Changing a minibinder against a plant glutathione peroxidase

The target is a probable phospholipid hydroperoxide glutathione peroxidase from flowering plants (Mesangiospermae).

Target sequence: MASQSKTSVHDFTVKDAKGQDVDLSIYKGKLLLIVNVASQCGLTNSNYTELSQLYDKYKNQGLEILAFPCNQFGAQEPGDNEQIQEFACTRFKAEFPIFDKVDVNGDNAAPLYKHLKSSKGGLFGDSIKWNFSKFLVDKEGNVVERYAPTTSPLSIEKDIKKLLETA

Starting binder sequence: SYARRARRLLRIARRVGVPAREREEFESVLRDVERFERQGDLRQARTIFGLFVTLFIKAVRRAIRRAAARQ

Modelled complex:
């Protein structure tokens, strides 16, 4: 039996902070770091600071960071999209895209996150465990790695460099 | 309590030379543990305490490696 076409991250459409559709095929050829974020978590300052550092260093070499606000973990992302955008830009100079708030777990999880989870499961299942879980997606749209909330963005730099150097 | 355990680990982190920048993250995560415990949300407090322990172990291992490299 022929299988359906393999699903790539590039096959998904998400909403930006203004509610407009963004077809992720615009990121073909880019290395993607996809992170669920929150403004009021104990991990927020370190993660946003380091994500901004990675983006500044690698954005012109083909890295893109896609941030998805999510309020499912401790209700630590209660603001609307405008408040979230202002917080990230003003406090951390975040220049990477921050999308519309999504659910990442449960029946109403964003289709992108259902795909990410099924592609790379965690230790005790594929559910997202907390704020600042990360997925690395290669230039062809394949999910190649998943990182726990406790994995700092800078500790991912070695994997980023390796995949950016791959033709 | 999870908060008391986390405070003890933070004291150990200071003693073994974990840098202040890394300890600031521990303090921020500790405040989350304290908040969830005060709210009676022990499931989330336990989850966050688990994250704290993971950060602690990684930071202590880094501090030990730095000390060994100087000797």
């Amino acid at each position: 039996m022929a299988s359906q076409s393999k699903t790539s991250v590039h096959d998904f459409t998400v909403k930006d902070a203004k509610g407009q559709d963004v077809d992720l095929s615009i990121y073909k050829g880019k290395l993607l770091l996809i992170v669920n974020v929150a403004s009021q978590c104990g991990l927020t300052n370190s993660n946003y600071t380091e994500l901004s550092q990675l983006y500044d260093k690698y954005k012109n070499q083909g890295l893109e960071i896609l941030a998805f606000p999510c309020n499912q973990f401790g209700a630590q992302e209660p603001g609307d999209n405008e408040q979230i955008q202002e917080f990230a830009c003003t406090r951390f100079k975040a220049e990477f895209p921050i999308f519309d708030k999504v659910d990442v777990n449960g029946d109403n999880a964003a289709p992108l996150y259902k795909h990410l989870k099924s592609s790379k499961g965690g230790l005790f299942g594929d559910s997202i465990k907390w704020n600042f879980s990360k997925f690395l997606v290669d230039k062809e749209g394949n999910v190649v790695e998943r990182y726990a909330p406790t994995t700092s963005p800078l500790s991912i730099e070695k994997d980023i460099k390796k995949l950016l150097e791959t033709a | 309590s999870y908060a008391r355990r986390a405070r003890r680990l933070l004291r150990i982190a200071r003693r073994v030379g974990v840098p202040a920048r890394e300890r600031e993250e521990f303090e921020s995560v500790l405040r989350d543990v304290e908040r969830f415990e005060r709210q009676g949300d022990l499931r989330q407090a336990r989850t966050i305490f688990g994250l704290f322990v993971t950060l602690f172990i990684k930071a202590v291992r880094r501090a030990i490696r730095r000390a060994a490299a100087r000797q």

Every structure and outcome here is a computed prediction, not a laboratory measurement.

The first candidate changes S28, which lies in the binder's second helix against target G42. Is the S28T variant a weaker or stronger partner for the target?

Result: Apparently neither, by prediction. T28 keeps the contact and hydrogen-bonds to the backbone of target G42, with no clear benefit. The starting binder remains the best design so far.

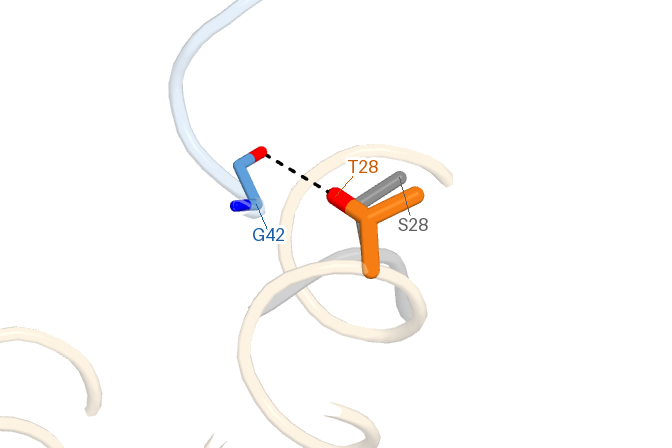
S28T beside target G42, with the old side chain gray, the new one orange and target residues blue. Here and below, any dashes link polar atoms that lie close in one sampled model; a bond that most other predictions lack is treated as absent in the text.

Binder E25 touches target L43 and hydrogen-bonds to target S46. Binder F36 rests on target G74 and W130, and binder K58, in the third helix, hydrogen-bonds to the backbone of target T150. How do E25Y, F36T and K58R together affect the bound state?

Result: It is predicted to be greatly destabilised, with no reliable placement of the binder. Losing an acidic hydrogen-bond partner or a large packing ring could each contribute. The changes are dropped.

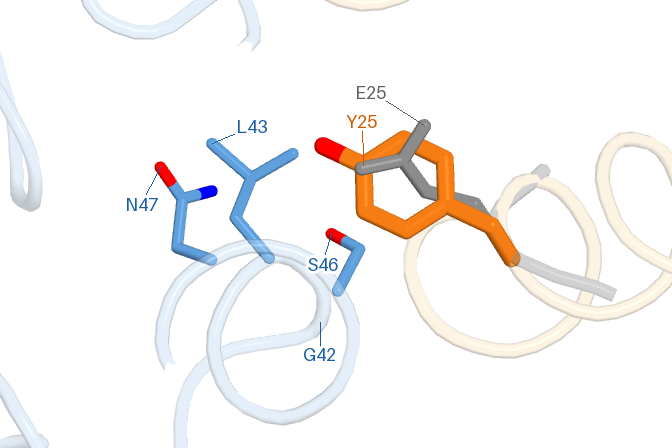
E25Y overlaid on the earlier pose, near target G42, L43, S46 and N47.

Binder D32 hydrogen-bonds to target Q76 and the backbone of target G42, while binder T47 touches target W130. Are D32F and T47L a good or bad idea for binding?

Result: Bad; predicted affinity drops sharply and the binder's position becomes uncertain. A phenylalanine side chain cannot make aspartate's hydrogen bonds, a plausible cause, though T47L may share the blame. Neither is kept.

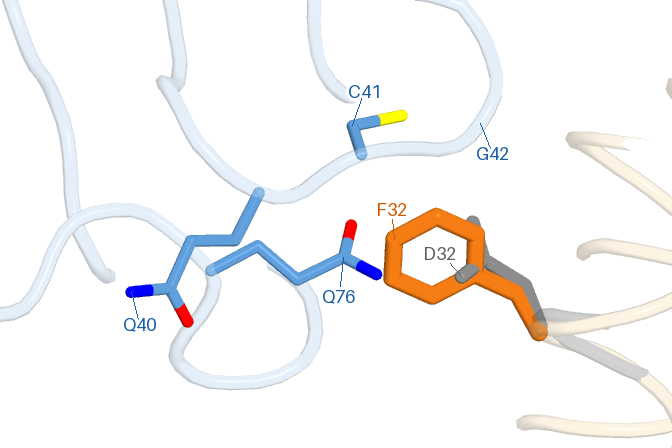
D32F overlaid on the earlier pose, near target Q40, C41, G42 and Q76.

Binder V29 sits against target G42 and L43, binder F36 against target G74 and W130, and binder L55 against target T150. Is the combination of V29Y, F36Y and L55Y neutral for binding?

Result: No, it is predicted to be very detrimental, and no convincing complex emerges. The tyrosines may crowd these sites or bury hydroxyl groups without partners. They are set aside.

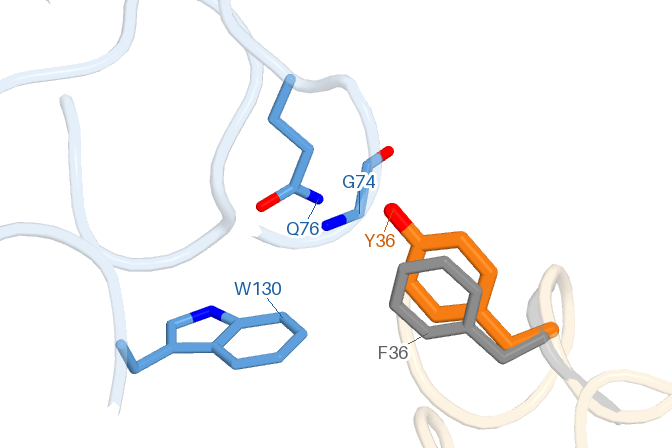
F36Y overlaid on the earlier pose, near target G74, Q76 and W130.

Binder Q44 hydrogen-bonds to the backbone of target G74 and touches target W130. Binder L51 bridges target W130 and T150. What happens to binding with Q44M and L51S?

Result: Predicted binding deteriorates badly, leaving the docking unresolved. Small, polar serine probably cannot replace leucine's nonpolar bridge, but methionine's part is unknown. The starting binder stays.

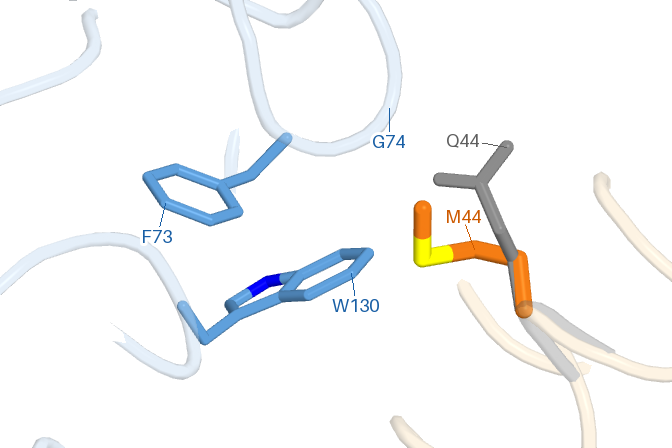
Q44M overlaid on the earlier pose, near target F73, G74 and W130.

The next candidate shortens binder S28, which touches target G42. Does S28A make a weaker or stronger partner?

Result: Stronger, the prediction suggests. A28 still touches target G42, so the contacts alone do not explain the gain. Alanine favors helices, and its methyl group may fit neatly against glycine, which has no side chain. S28A is carried forward.

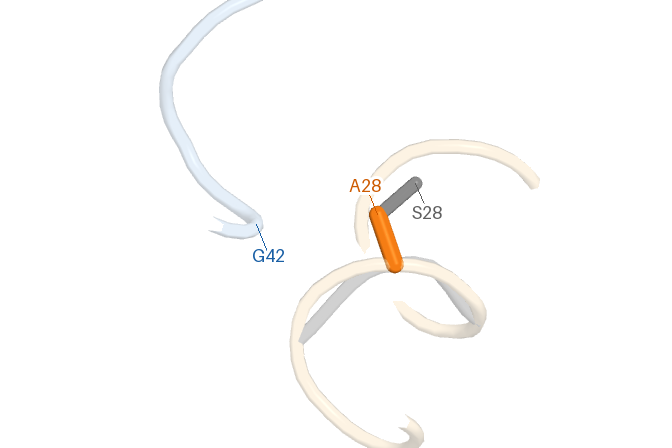
S28A beside target G42.

Binder P19, in a loop, and E27, in the second helix, have no lasting contact with the target. Binder Q44 touches target W130 and hydrogen-bonds to the backbone of target G74. What is the impact of P19S, E27R and Q44F on the bound state?

Result: It is predicted to be stabilised. F44 gives up the hydrogen bond and lies against target G74 and W130, while binder S19 and R27 make no consistent contact. Nonpolar packing beside the tryptophan is a plausible reason, although no change is isolated. All three join the best design so far.

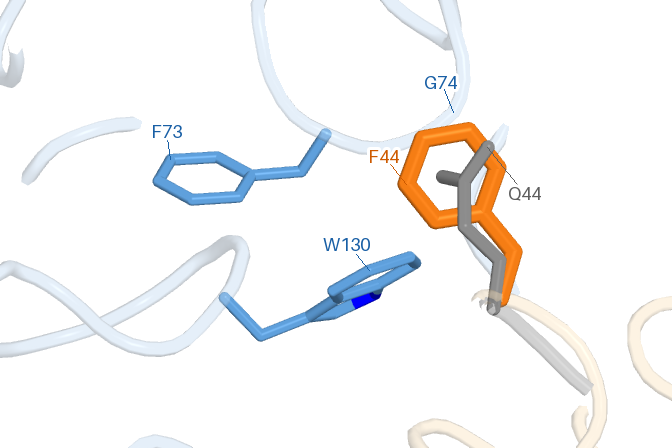
Q44F near target F73, G74 and W130.

Binder E25 hydrogen-bonds to target S46, and binder K58 to the backbone of target T150. Are E25A and K58H a good or bad idea?

Result: Bad; predicted affinity falls steeply and the binder shifts. Its A25 now touches target T150, and its H58 meets target L123 and F124. Other contacts form, but binder F44 and T47 leave target W130, and binder V29 leaves target G42. The lost hydrogen bonds may have held the helices in register. Both changes are discarded.

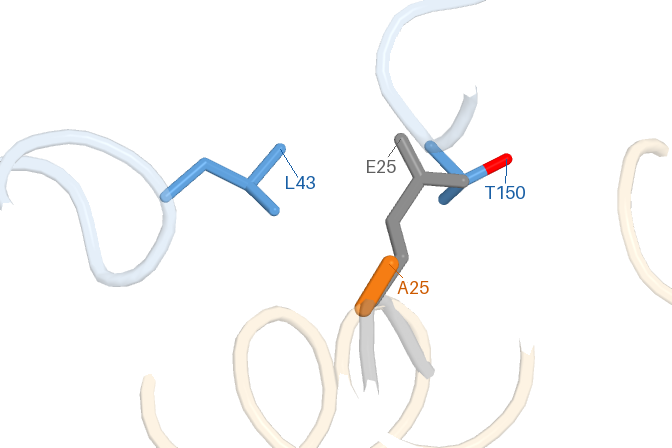
E25A near target L43 and T150, with the old binder overlaid on the new pose.

Binder E25 bonds with target S46, binder I48 touches target W130, and binder L55 touches target T150. Are E25D, I48F and L55K neutral as a set?

Result: No, they are predicted to be highly detrimental, with no dependable binding arrangement. Aspartate may be too short, phenylalanine too bulky, or lysine too polar for a packing site. None is retained.

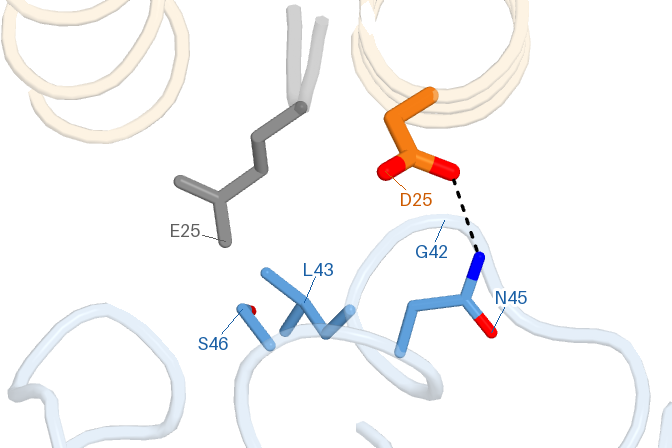
E25D near target G42, L43, N45 and S46.

Binder F26, in the second helix, has no regular target contact. Binder F44 touches target G74 and W130, and binder I48 also touches that tryptophan. What happens to binding with F26L, F44Y and I48H?

Result: Predicted binding deteriorates greatly. Y44 and H48 keep their predecessors' contacts and L26 gains none, but binder F36 loses target W130. More polar rings may disturb the packing around the tryptophan. The best design so far is unchanged.

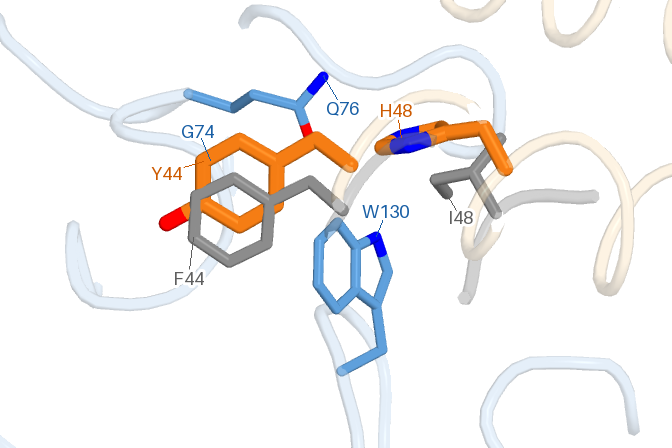
F44Y and I48H near target G74, Q76 and W130.

Binder E25, A28 and L55 meet target S46, G42 and T150, respectively. Do E25N, A28P and L55Q make a weaker or stronger partner?

Result: Much weaker, by prediction, and the binder finds no clear position. Proline probably disrupts the second helix, while the other changes remove a charge and a nonpolar side chain. All are dropped.

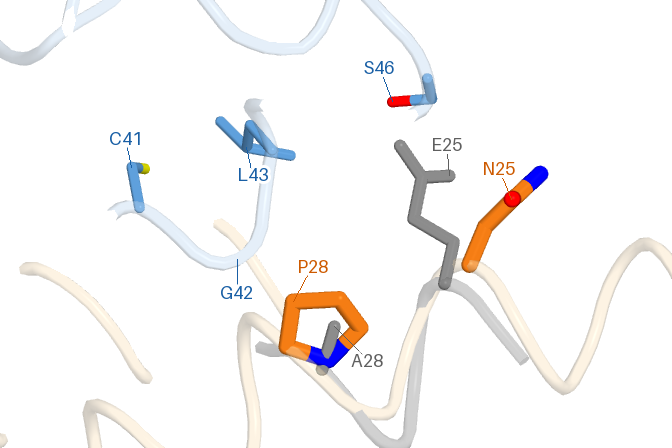
E25N and A28P overlaid on the earlier pose, near target C41, G42, L43 and S46.

Binder A28 touches target G42, binder F36 now spans target G74, Q76 and W130, and binder T54 rests on target T150. How do A28V, F36L and T54H affect the bound state?

Result: It is predicted to be strongly destabilised, and its geometry is uncertain. Leucine may cover less than the ring did, or histidine may crowd its site. Similarly shaped threonine was tolerated at binder position 28, so valine's size alone is a doubtful explanation. Nothing is carried forward.

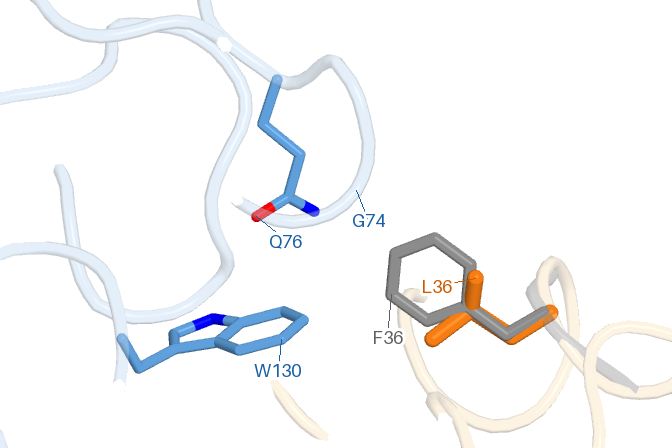
F36L overlaid on the earlier pose, near target G74, Q76 and W130.

Binder D32 hydrogen-bonds to target G42 and Q76, while binder T54 and L55 both touch target T150. Are D32Q, T54S and L55V a good or bad idea?

Result: Bad; predicted affinity plunges, with no trustworthy pose. Longer, uncharged glutamine may miss aspartate's bonds, and the smaller residues may leave gaps around target T150. The changes are left behind.

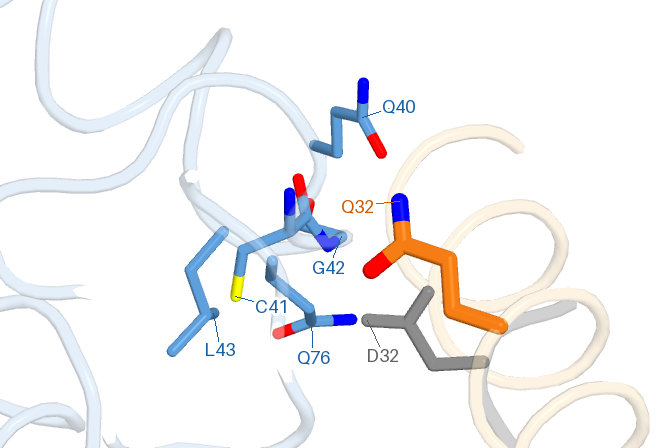
D32Q overlaid on the earlier pose, near target Q40, C41, G42, L43 and Q76.

Binder F44 covers target G74 and W130, binder L51 links target W130 and T150, and binder K58 bonds to the backbone of target T150. Are F44M, L51K and K58Y neutral together?

Result: No, the predicted harm is large, and no binding mode stands out. Lysine at binder position 51 would put a charge into a nonpolar contact near target K129, one possible cause among the three changes. None is kept.

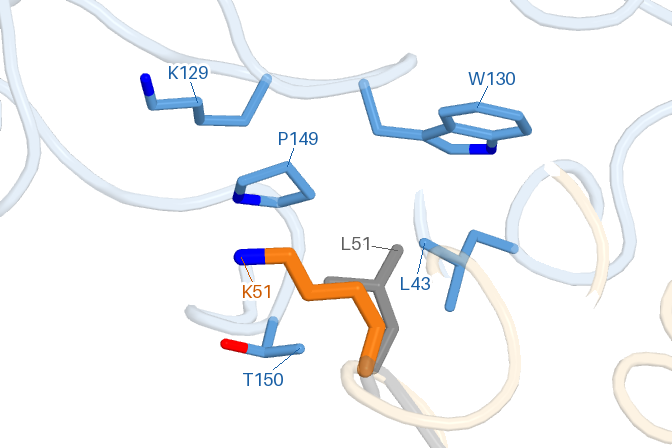
L51K overlaid on the earlier pose, near target L43, K129, W130, P149 and T150.

Binder F26 makes no persistent target contact, and binder I48 touches target W130. What happens to binding with F26L and I48A?

Result: Predicted binding improves. Neither L26 nor A48 touches the target consistently, so direct contacts do not explain it. Alanine may stabilise the third helix or give its neighbors room, but leucine could also contribute. Both enter the best design so far.

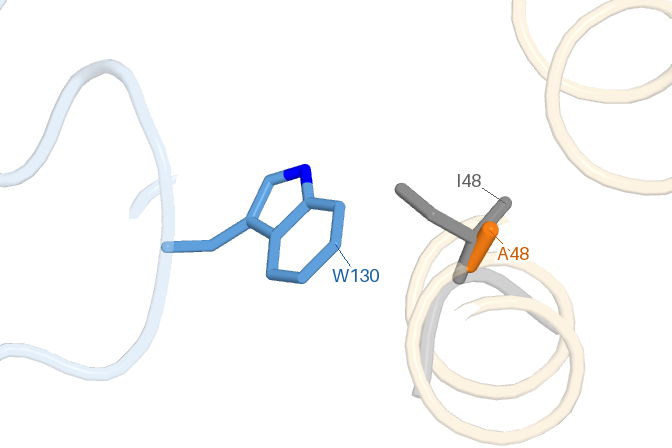
I48A beside target W130.

Binder F44 lies against target G74 and W130. Is the F44I variant a weaker or stronger partner?

Result: Neither, as far as the prediction shows. I44 keeps both contacts, and binder E25 gains one with target L43. This suggests that position 44 can pack well without an aromatic ring. F44 stays.

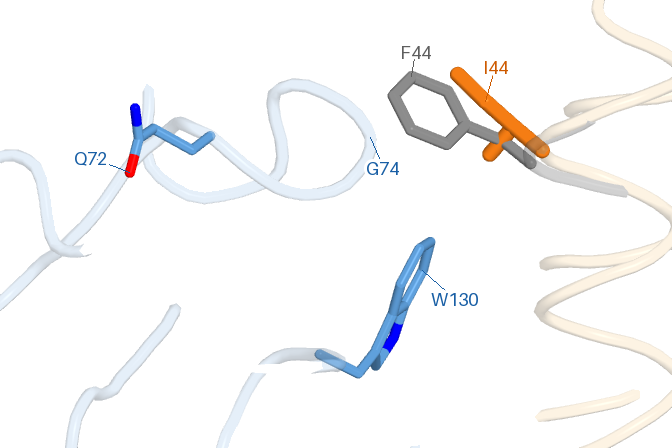
F44I near target Q72, G74 and W130.

The best design overall carries P19S, F26L, E27R, S28A, Q44F and I48A. It is predicted to bind far better than the start, with a confidently modelled interface.

Final binder sequence: SYARRARRLLRIARRVGVSAREREELRAVLRDVERFERQGDLRFARTAFGLFVTLFIKAVRRAIRRAAARQ

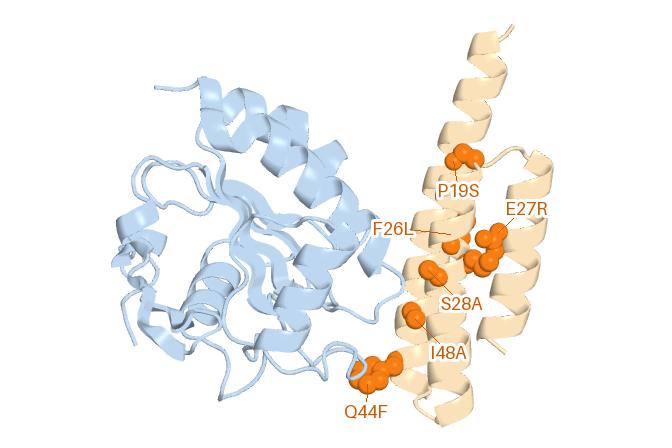
The whole final complex, with the target pale blue, the binder pale orange and side chains that differ from the start as orange spheres.

Around target W130, the predictions favor nonpolar packing from binder F36, L51 and phenylalanine or isoleucine at 44, supported by T47, with a small alanine at 48. Against target G42, they favor alanine at binder position 28, with V29 also reaching target L43. Binder T54 and L55 cover target T150. The favored design keeps hydrogen bonds from binder E25 to target S46, from binder D32 to target Q76 and the G42 backbone, and from binder K58 to the target T150 backbone.

The predictions argue against replacing those hydrogen-bonding residues, adding polarity at binder positions 44, 51 or 55, placing rings at 48, or putting proline in the second helix. These cautions come from combined changes, so each is an inference.